User: The target is the bacterial arabinose 5-phosphate isomerase KpsF.

Target sequence: MRLRDLMTRDLPSAAPDDTIGEAARKMVAGDVKALPVCAEGRLVGILTDWDVTRAVAASASPTTEPVARWMSEQPVAAPPDALLTDASELMAQYQIHHLPVVRDGMVEGMVHLDVDWNRLGEAGMPAPSFQSRI

Starting minibinder sequence: MKLKTFKTLEELVEYLKKNPKYKELYEEGLEMAKEMFGGDEDDEIVIGAAAYATYVVVQIESNPELRKKYGSSPKLLIANIIAQYKKEYKKNQ

Predicted starting complex, target first:
Amino acid sequence: MRLRDLMTRDLPSAAPDDTIGEAARKMVAGDVKALPVCAEGRLVGILTDWDVTRAVAASASPTTEPVARWMSEQPVAAPPDALLTDASELMAQYQIHHLPVVRDGMVEGMVHLDVDWNRLGEAGMPAPSFQSRI
Amino acid sequence: MKLKTFKTLEELVEYLKKNPKYKELYEEGLEMAKEMFGGDEDDEIVIGAAAYATYVVVQIESNPELRKKYGSSPKLLIANIIAQYKKEYKKNQ
């Protein structure tokens, strides 16, 4: 299975000069927890709901603070023909839940992993572990 | 949510194989685990990764609140859980 077979298409994106408030509204409207940040169609960063939370915690104004200040630059990405298993290992290696799918610098989709391993443990589900699972 | 307890990996595997849908997910997970671990690991480690990942996904899929909250596809979840399991296994080698 390759990323193009399961990636989410037609996703909202942010521009670097968008405000944090506009980005937050895009996340809510699109029911997503991360936005690819694009300039002229090219991927330049990723902004997560946690980045917006950090900005608010730092007393950043949502009406003036730019996405570029709070985004992660040089995000880890994968091509649409990447294997799901290779992409999952990449996401595990870098501890990421949102993987832009990119061809020639242009975003074609996103892979969103909606799992909080710590919250699963609190709900009685085991967290991933080599020696204590089962 | 309530989790079943299993004495052995074999008991967990037999539980997953009883339901045709769970069996199908487990077999797909086993293929993913073989691909990720390659030929160098004990079969029990590979089987354990697939069975654990499938069991977690089965629990999510059988609970409407968890399905809503954790909306990723079963295959994406299985692949990512196995990748996390492999990462933790290699860290402890």

Every structure here, and every gain, loss or neutral effect, is computed rather than measured.

Which way does binding move with Ala79Ile in the binder?

Advisor: Sharply downward in the prediction. Ala79, in helix 5, rests against target Leu84, and with isoleucine no reliable binding pose emerges. The branched side chain probably needs more room than this spot offers.

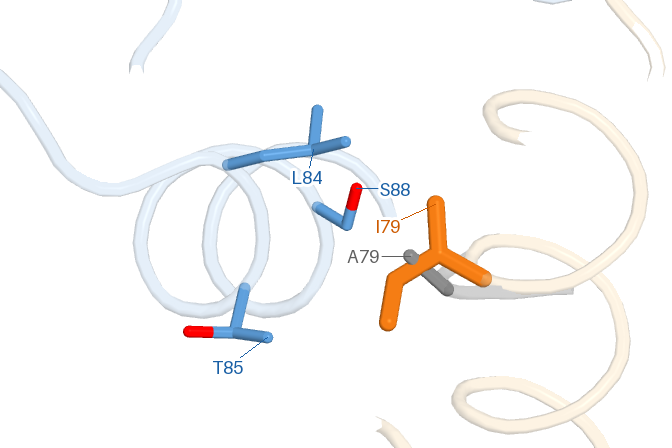
Ala79Ile near target Leu84, Thr85 and Ser88, with the old side chain gray, the new one orange and target residues blue. The close-ups each come from a single predicted structure, whose polar contacts are dashed; the text goes by what most predictions agree on, which may be fewer bonds.

User: How does Leu3Asn affect the thermodynamic favourability of binding?

Advisor: It is essentially unaffected in the prediction. This loop leucine has no steady target contact, and asparagine only grazes target Pro126. Binder Ser72 loses its hydrogen bond to the target's His112 backbone, apparently at little cost. The starting design remains the reference.

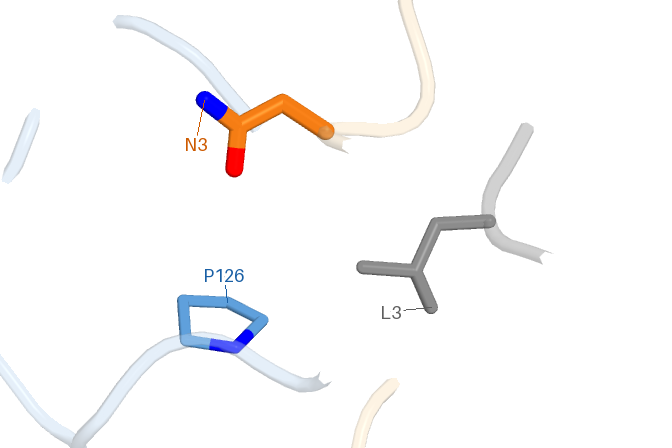
Leu3Asn near target Pro126, with the old binder laid onto the new pose.

User: Would swapping in Leu76Tyr be an upgrade?

Advisor: No, a large predicted downgrade. Leu76, in helix 5, lies against target Val111, while the tyrosine candidate finds no convincing pose. A bulky ring with a polar tip may fit this hydrophobic spot poorly.

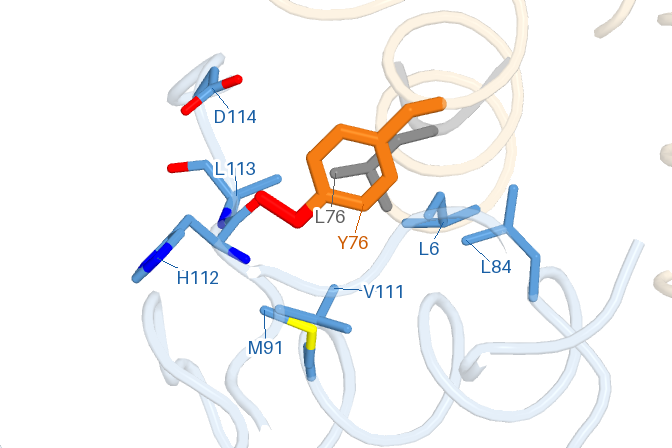
Leu76Tyr among target residues including Leu84, Val111 and Leu113.

User: In which direction does Tyr85Phe take binding?

Advisor: Downward, by the prediction. Tyr85, in helix 5, only brushes target Phe130. Phenylalanine settles against target Phe130 and Ile134, and binder Asn80 gains contact with target Trp117. These added contacts don't explain the decline, but tyrosine stays.

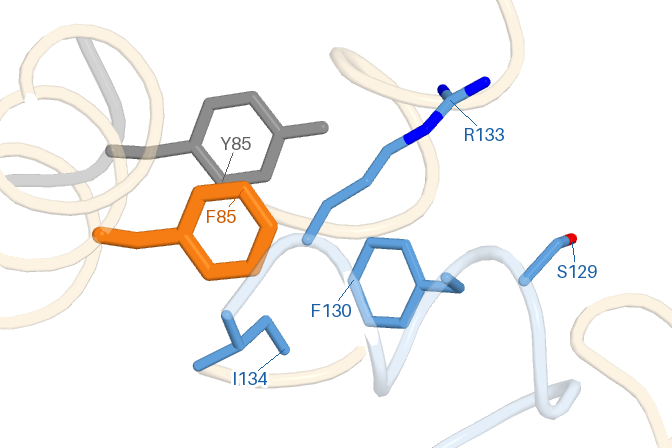
Tyr85Phe near target Ser129, Phe130, Arg133 and Ile134.

User: What happens to favourability with Met36Arg and Gln84Phe together?

Advisor: It is predicted to fall steeply. Met36, in helix 2, touches target Thr85 and Glu89, while Gln84, in helix 5, skims target Ala92, Gln95 and Trp117. The candidate has no dependable pose. Either the new charge or the new ring could be responsible.

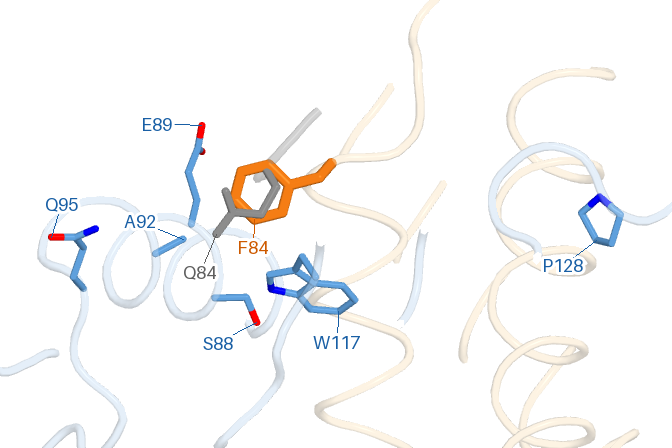
Gln84Phe near target residues including Ala92, Gln95 and Trp117.

User: Suppose we swap in Lys69Phe. Is that an upgrade?

Advisor: Yes, a predicted upgrade, and this candidate becomes the reference. Lys69, in helix 4, puts a positive charge near target Arg119. Phenylalanine instead lies against target Arg119 and Leu120, and its backbone hydrogen-bonds to that of target Asp116. Binder Val56, Leu66 and Gly71 gain contacts too, though Tyr70 leaves target Asp114. Replacing charge repulsion with nonpolar contact probably explains the gain.

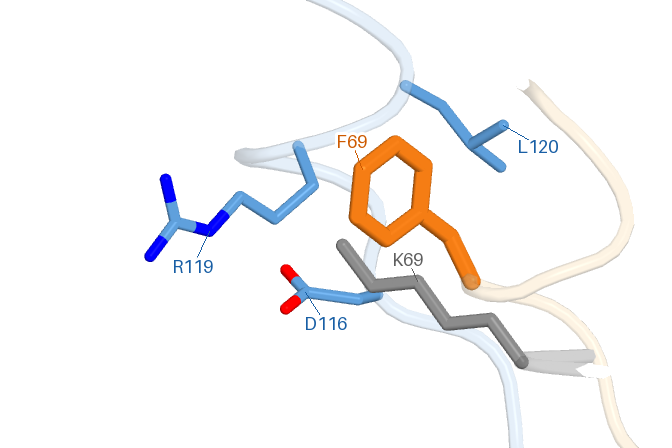
Lys69Phe beside target Asp116, Arg119 and Leu120.

User: Which way does binding go with Leu77His and Lys87Glu?

Advisor: Far downward in the prediction. Both sit in helix 5. Leu77 touches target Val115 and Trp117, whereas histidine keeps only Val115. Lys87 hydrogen-bonds to the target's Ala92 backbone, whereas glutamate merely rests against Ala92 and Gln93. Poorer hydrophobic contact and the lost bond may both matter, but their effects can't be separated.

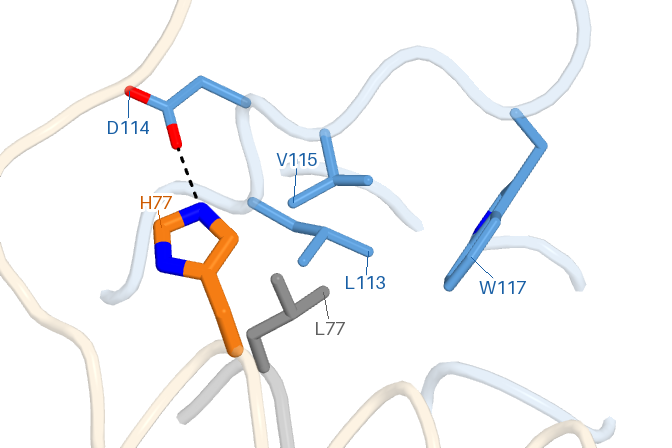
Leu77His near target Leu113, Asp114, Val115 and Trp117.

User: How does favourability respond to Tyr52Lys with Gly71Ser?

Advisor: It is predicted to go up. Tyr52, in helix 3, hydrogen-bonds to the target backbone at Pro126 and Ala127 and touches Pro128. Lysine bonds further along that loop, at the Phe130 and Ser132 backbone, and touches Ile134, as binder Phe6 and Leu12 now do. In a binder loop, Ser71 keeps glycine's backbone bond to target Asp114 and adds another hydrogen bond to it. Either mutation could drive the gain, and both join Phe69 in the new reference.

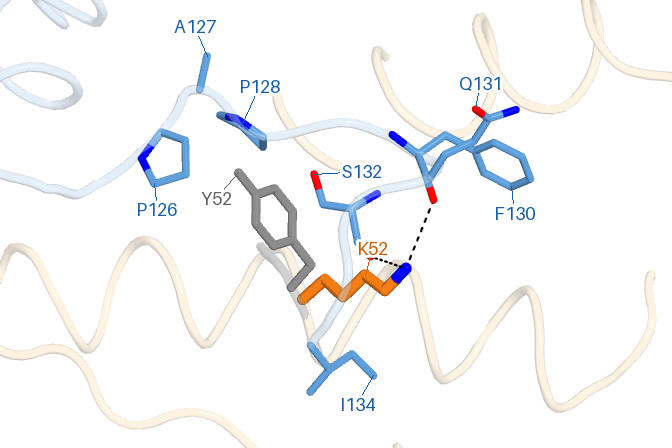
Tyr52Lys along the target loop, including Pro126, Phe130, Ser132 and Ile134.

User: Would Ser72Gly plus Glu88Gln be an upgrade?

Advisor: No, a predicted downgrade. Loop residue Ser72 hydrogen-bonds to the target backbone at His112 and Asp114 and touches Leu113, but glycine keeps only a bond to His112. In helix 5, Gln88 retains glutamate's bond to the target's Phe130 backbone and adds a bond to Pro128. The contacts point toward the lost serine, though this pair alone can't establish that.

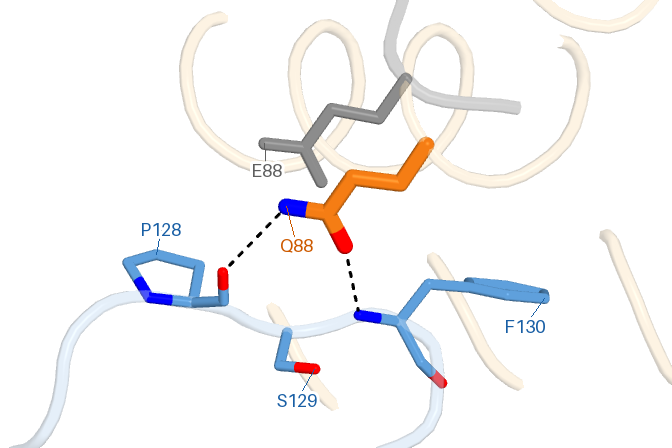
Glu88Gln beside target Pro128, Ser129 and Phe130.

User: Where do Met36Phe and Glu88Arg send binding?

Advisor: Steeply downward, as modelled. Met36 normally meets target Thr85 and Glu89, and Glu88 bonds to target Phe130, but this candidate yields no trustworthy pose. Both candidates replacing Met36 fare very poorly, hinting that its flexible, nonpolar chain matters, although each carries a second mutation.

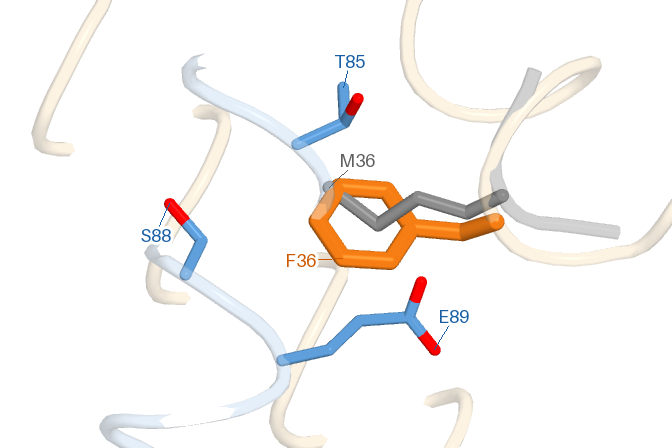
Met36Phe near target Thr85, Ser88 and Glu89, with the variant laid onto the earlier design's pose.

User: What does Phe6Trp do to favourability?

Advisor: It drops sharply in the prediction. Loop residue Phe6 lies against target Ile134, and their backbones hydrogen-bond. Tryptophan hardly reaches Ile134, and the bonds from binder Lys52 to target Phe130 and binder Phe69 to target Asp116 also vanish. The larger ring seems to unsettle the interface well beyond its own position.

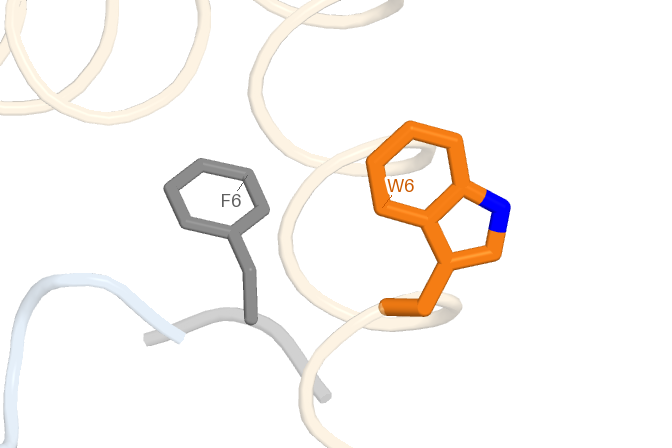
Phe6Trp, with the old binder laid onto the new pose and no target residue close enough to draw.

User: Is Ser72Gly on its own an upgrade?

Advisor: No, a predicted downgrade. Glycine again keeps a bond to target His112 but loses Asp114 and Leu113, and binder Ser71 loses its extra bond to target Asp114. Serine's hydroxyl and lower flexibility probably help hold this loop in place. This mutation could account for the earlier decline alongside Glu88Gln.

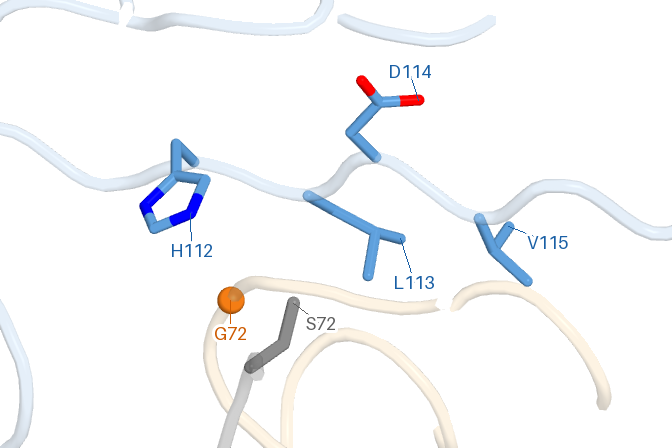
Ser72Gly beside target His112, Leu113, Asp114 and Val115.

User: Which direction does binding take with Glu35Ser and Glu88Leu?

Advisor: Downward, in the prediction. Glu35, in helix 2, hydrogen-bonds to target Thr85, which the shorter serine scarcely reaches. Leu88 gives up the bond to target Phe130 and only grazes Pro128. Binder Lys52 also loses its bonds to the target backbone. Lost polar contacts are a plausible cause, but neither mutation can be singled out.

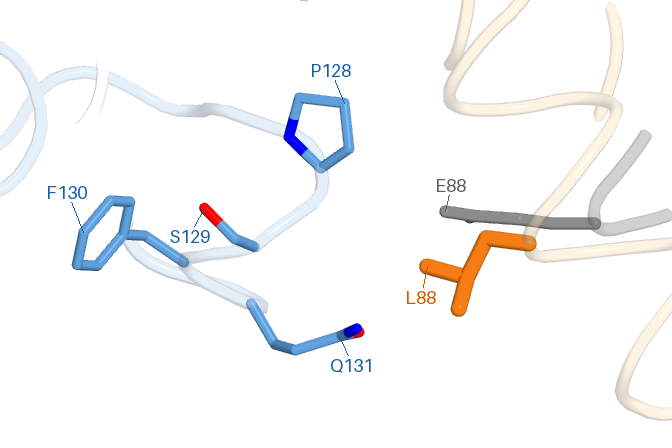
Glu88Leu near target Pro128, Ser129, Phe130 and Gln131.

User: How is favourability affected by Lys75Leu?

Advisor: The predicted value hardly moves. Both side chains touch target Met1 from helix 5, suggesting that the charge is dispensable. Binder Ser72 loses its bond to target Asp114, perhaps offset by new nonpolar contacts from binder Ile60, Leu66 and Leu77. The reference keeps lysine.

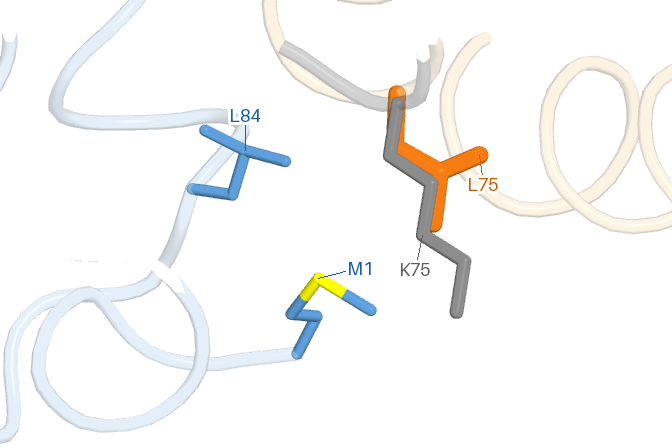
Lys75Leu near target Met1 and Leu84.

User: Suppose Leu66Glu and Ile81Asp go in. Is that an upgrade?

Advisor: No, a predicted downgrade. In helix 4, Glu66 trades leucine's contact with target Leu120 for a salt bridge to Arg119. In helix 5, Asp81 keeps isoleucine's contact with target Trp117 but loses Pro128. The pose shifts, and binder Phe6 and Leu12 leave target Ile134. The salt bridge apparently can't repay the cost of putting charges at these hydrophobic positions, though each one's share is unknown.

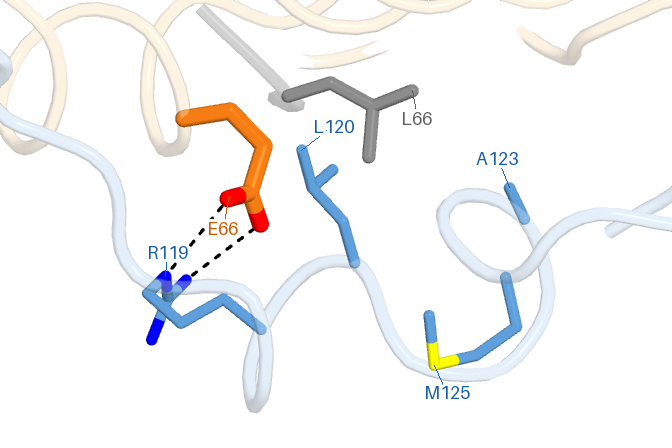
Leu66Glu near target Arg119, Leu120, Ala123 and Met125.

User: Which way does Tyr70Phe move binding?

Advisor: Neither way appreciably, by the prediction. Both rings meet target Val115 from a binder loop, so the hydroxyl seems unnecessary. A few contacts elsewhere lapse, including the bond from binder Lys52 to target Ser132, without evident cost. Tyrosine stays.

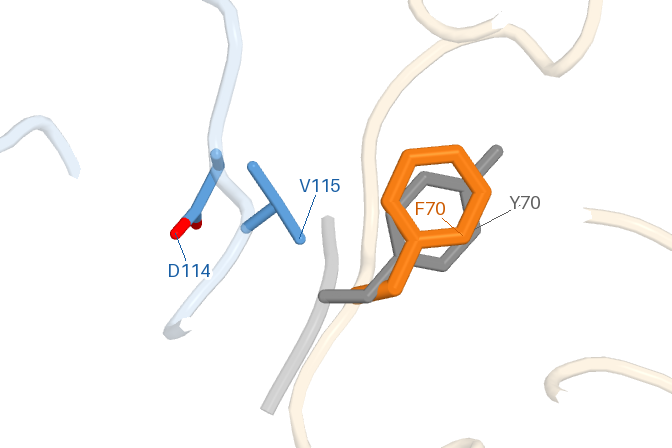
Tyr70Phe beside target Asp114 and Val115.

User: Which design comes out best overall?

Advisor: The one carrying Tyr52Lys, Lys69Phe and Gly71Ser. It is predicted to bind far better than the start, with a confidently modelled interface.

Final sequence: MKLKTFKTLEELVEYLKKNPKYKELYEEGLEMAKEMFGGDEDDEIVIGAAAKATYVVVQIESNPELRKFYSSSPKLLIANIIAQYKKEYKKNQ

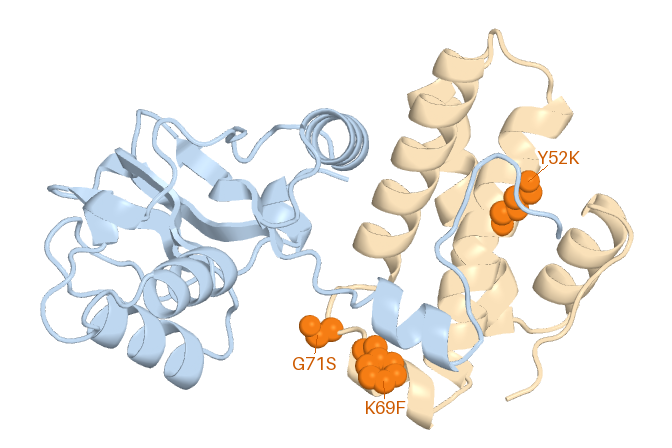
The whole final complex, with the target pale blue, the binder pale orange and side chains that differ from the start as orange spheres.

User: What does this target want from a binder?

Advisor: The predictions favour compact nonpolar side chains along helix 5: Ala79 against target Leu84, and Leu76 against target Val111 and Leu113. Near target Arg119 and Leu120, they prefer Phe69 to a positive charge. Small polar residues suit the following binder loop, with Ser72 bonding to the target backbone at His112 and Asp114. The target's terminal loop is held by binder Phe6 at Ile134 and Tyr85 around Phe130.

Paired mutations give less certain support for binder Ser71 at target Asp114, and for Lys52 and Glu88 as hydrogen-bond partners of the terminal loop. The same caution applies to keeping hydrophobic Met36, Leu66, Leu77 and Ile81, and polar Glu35 and Lys87.

Binder positions 3, 70 and 75 tolerate the substitutions tried. The predictions argue against enlarging residues 6, 76 or 79, putting glycine at 72, dropping the hydroxyl at 85, or placing charges on the hydrophobic face.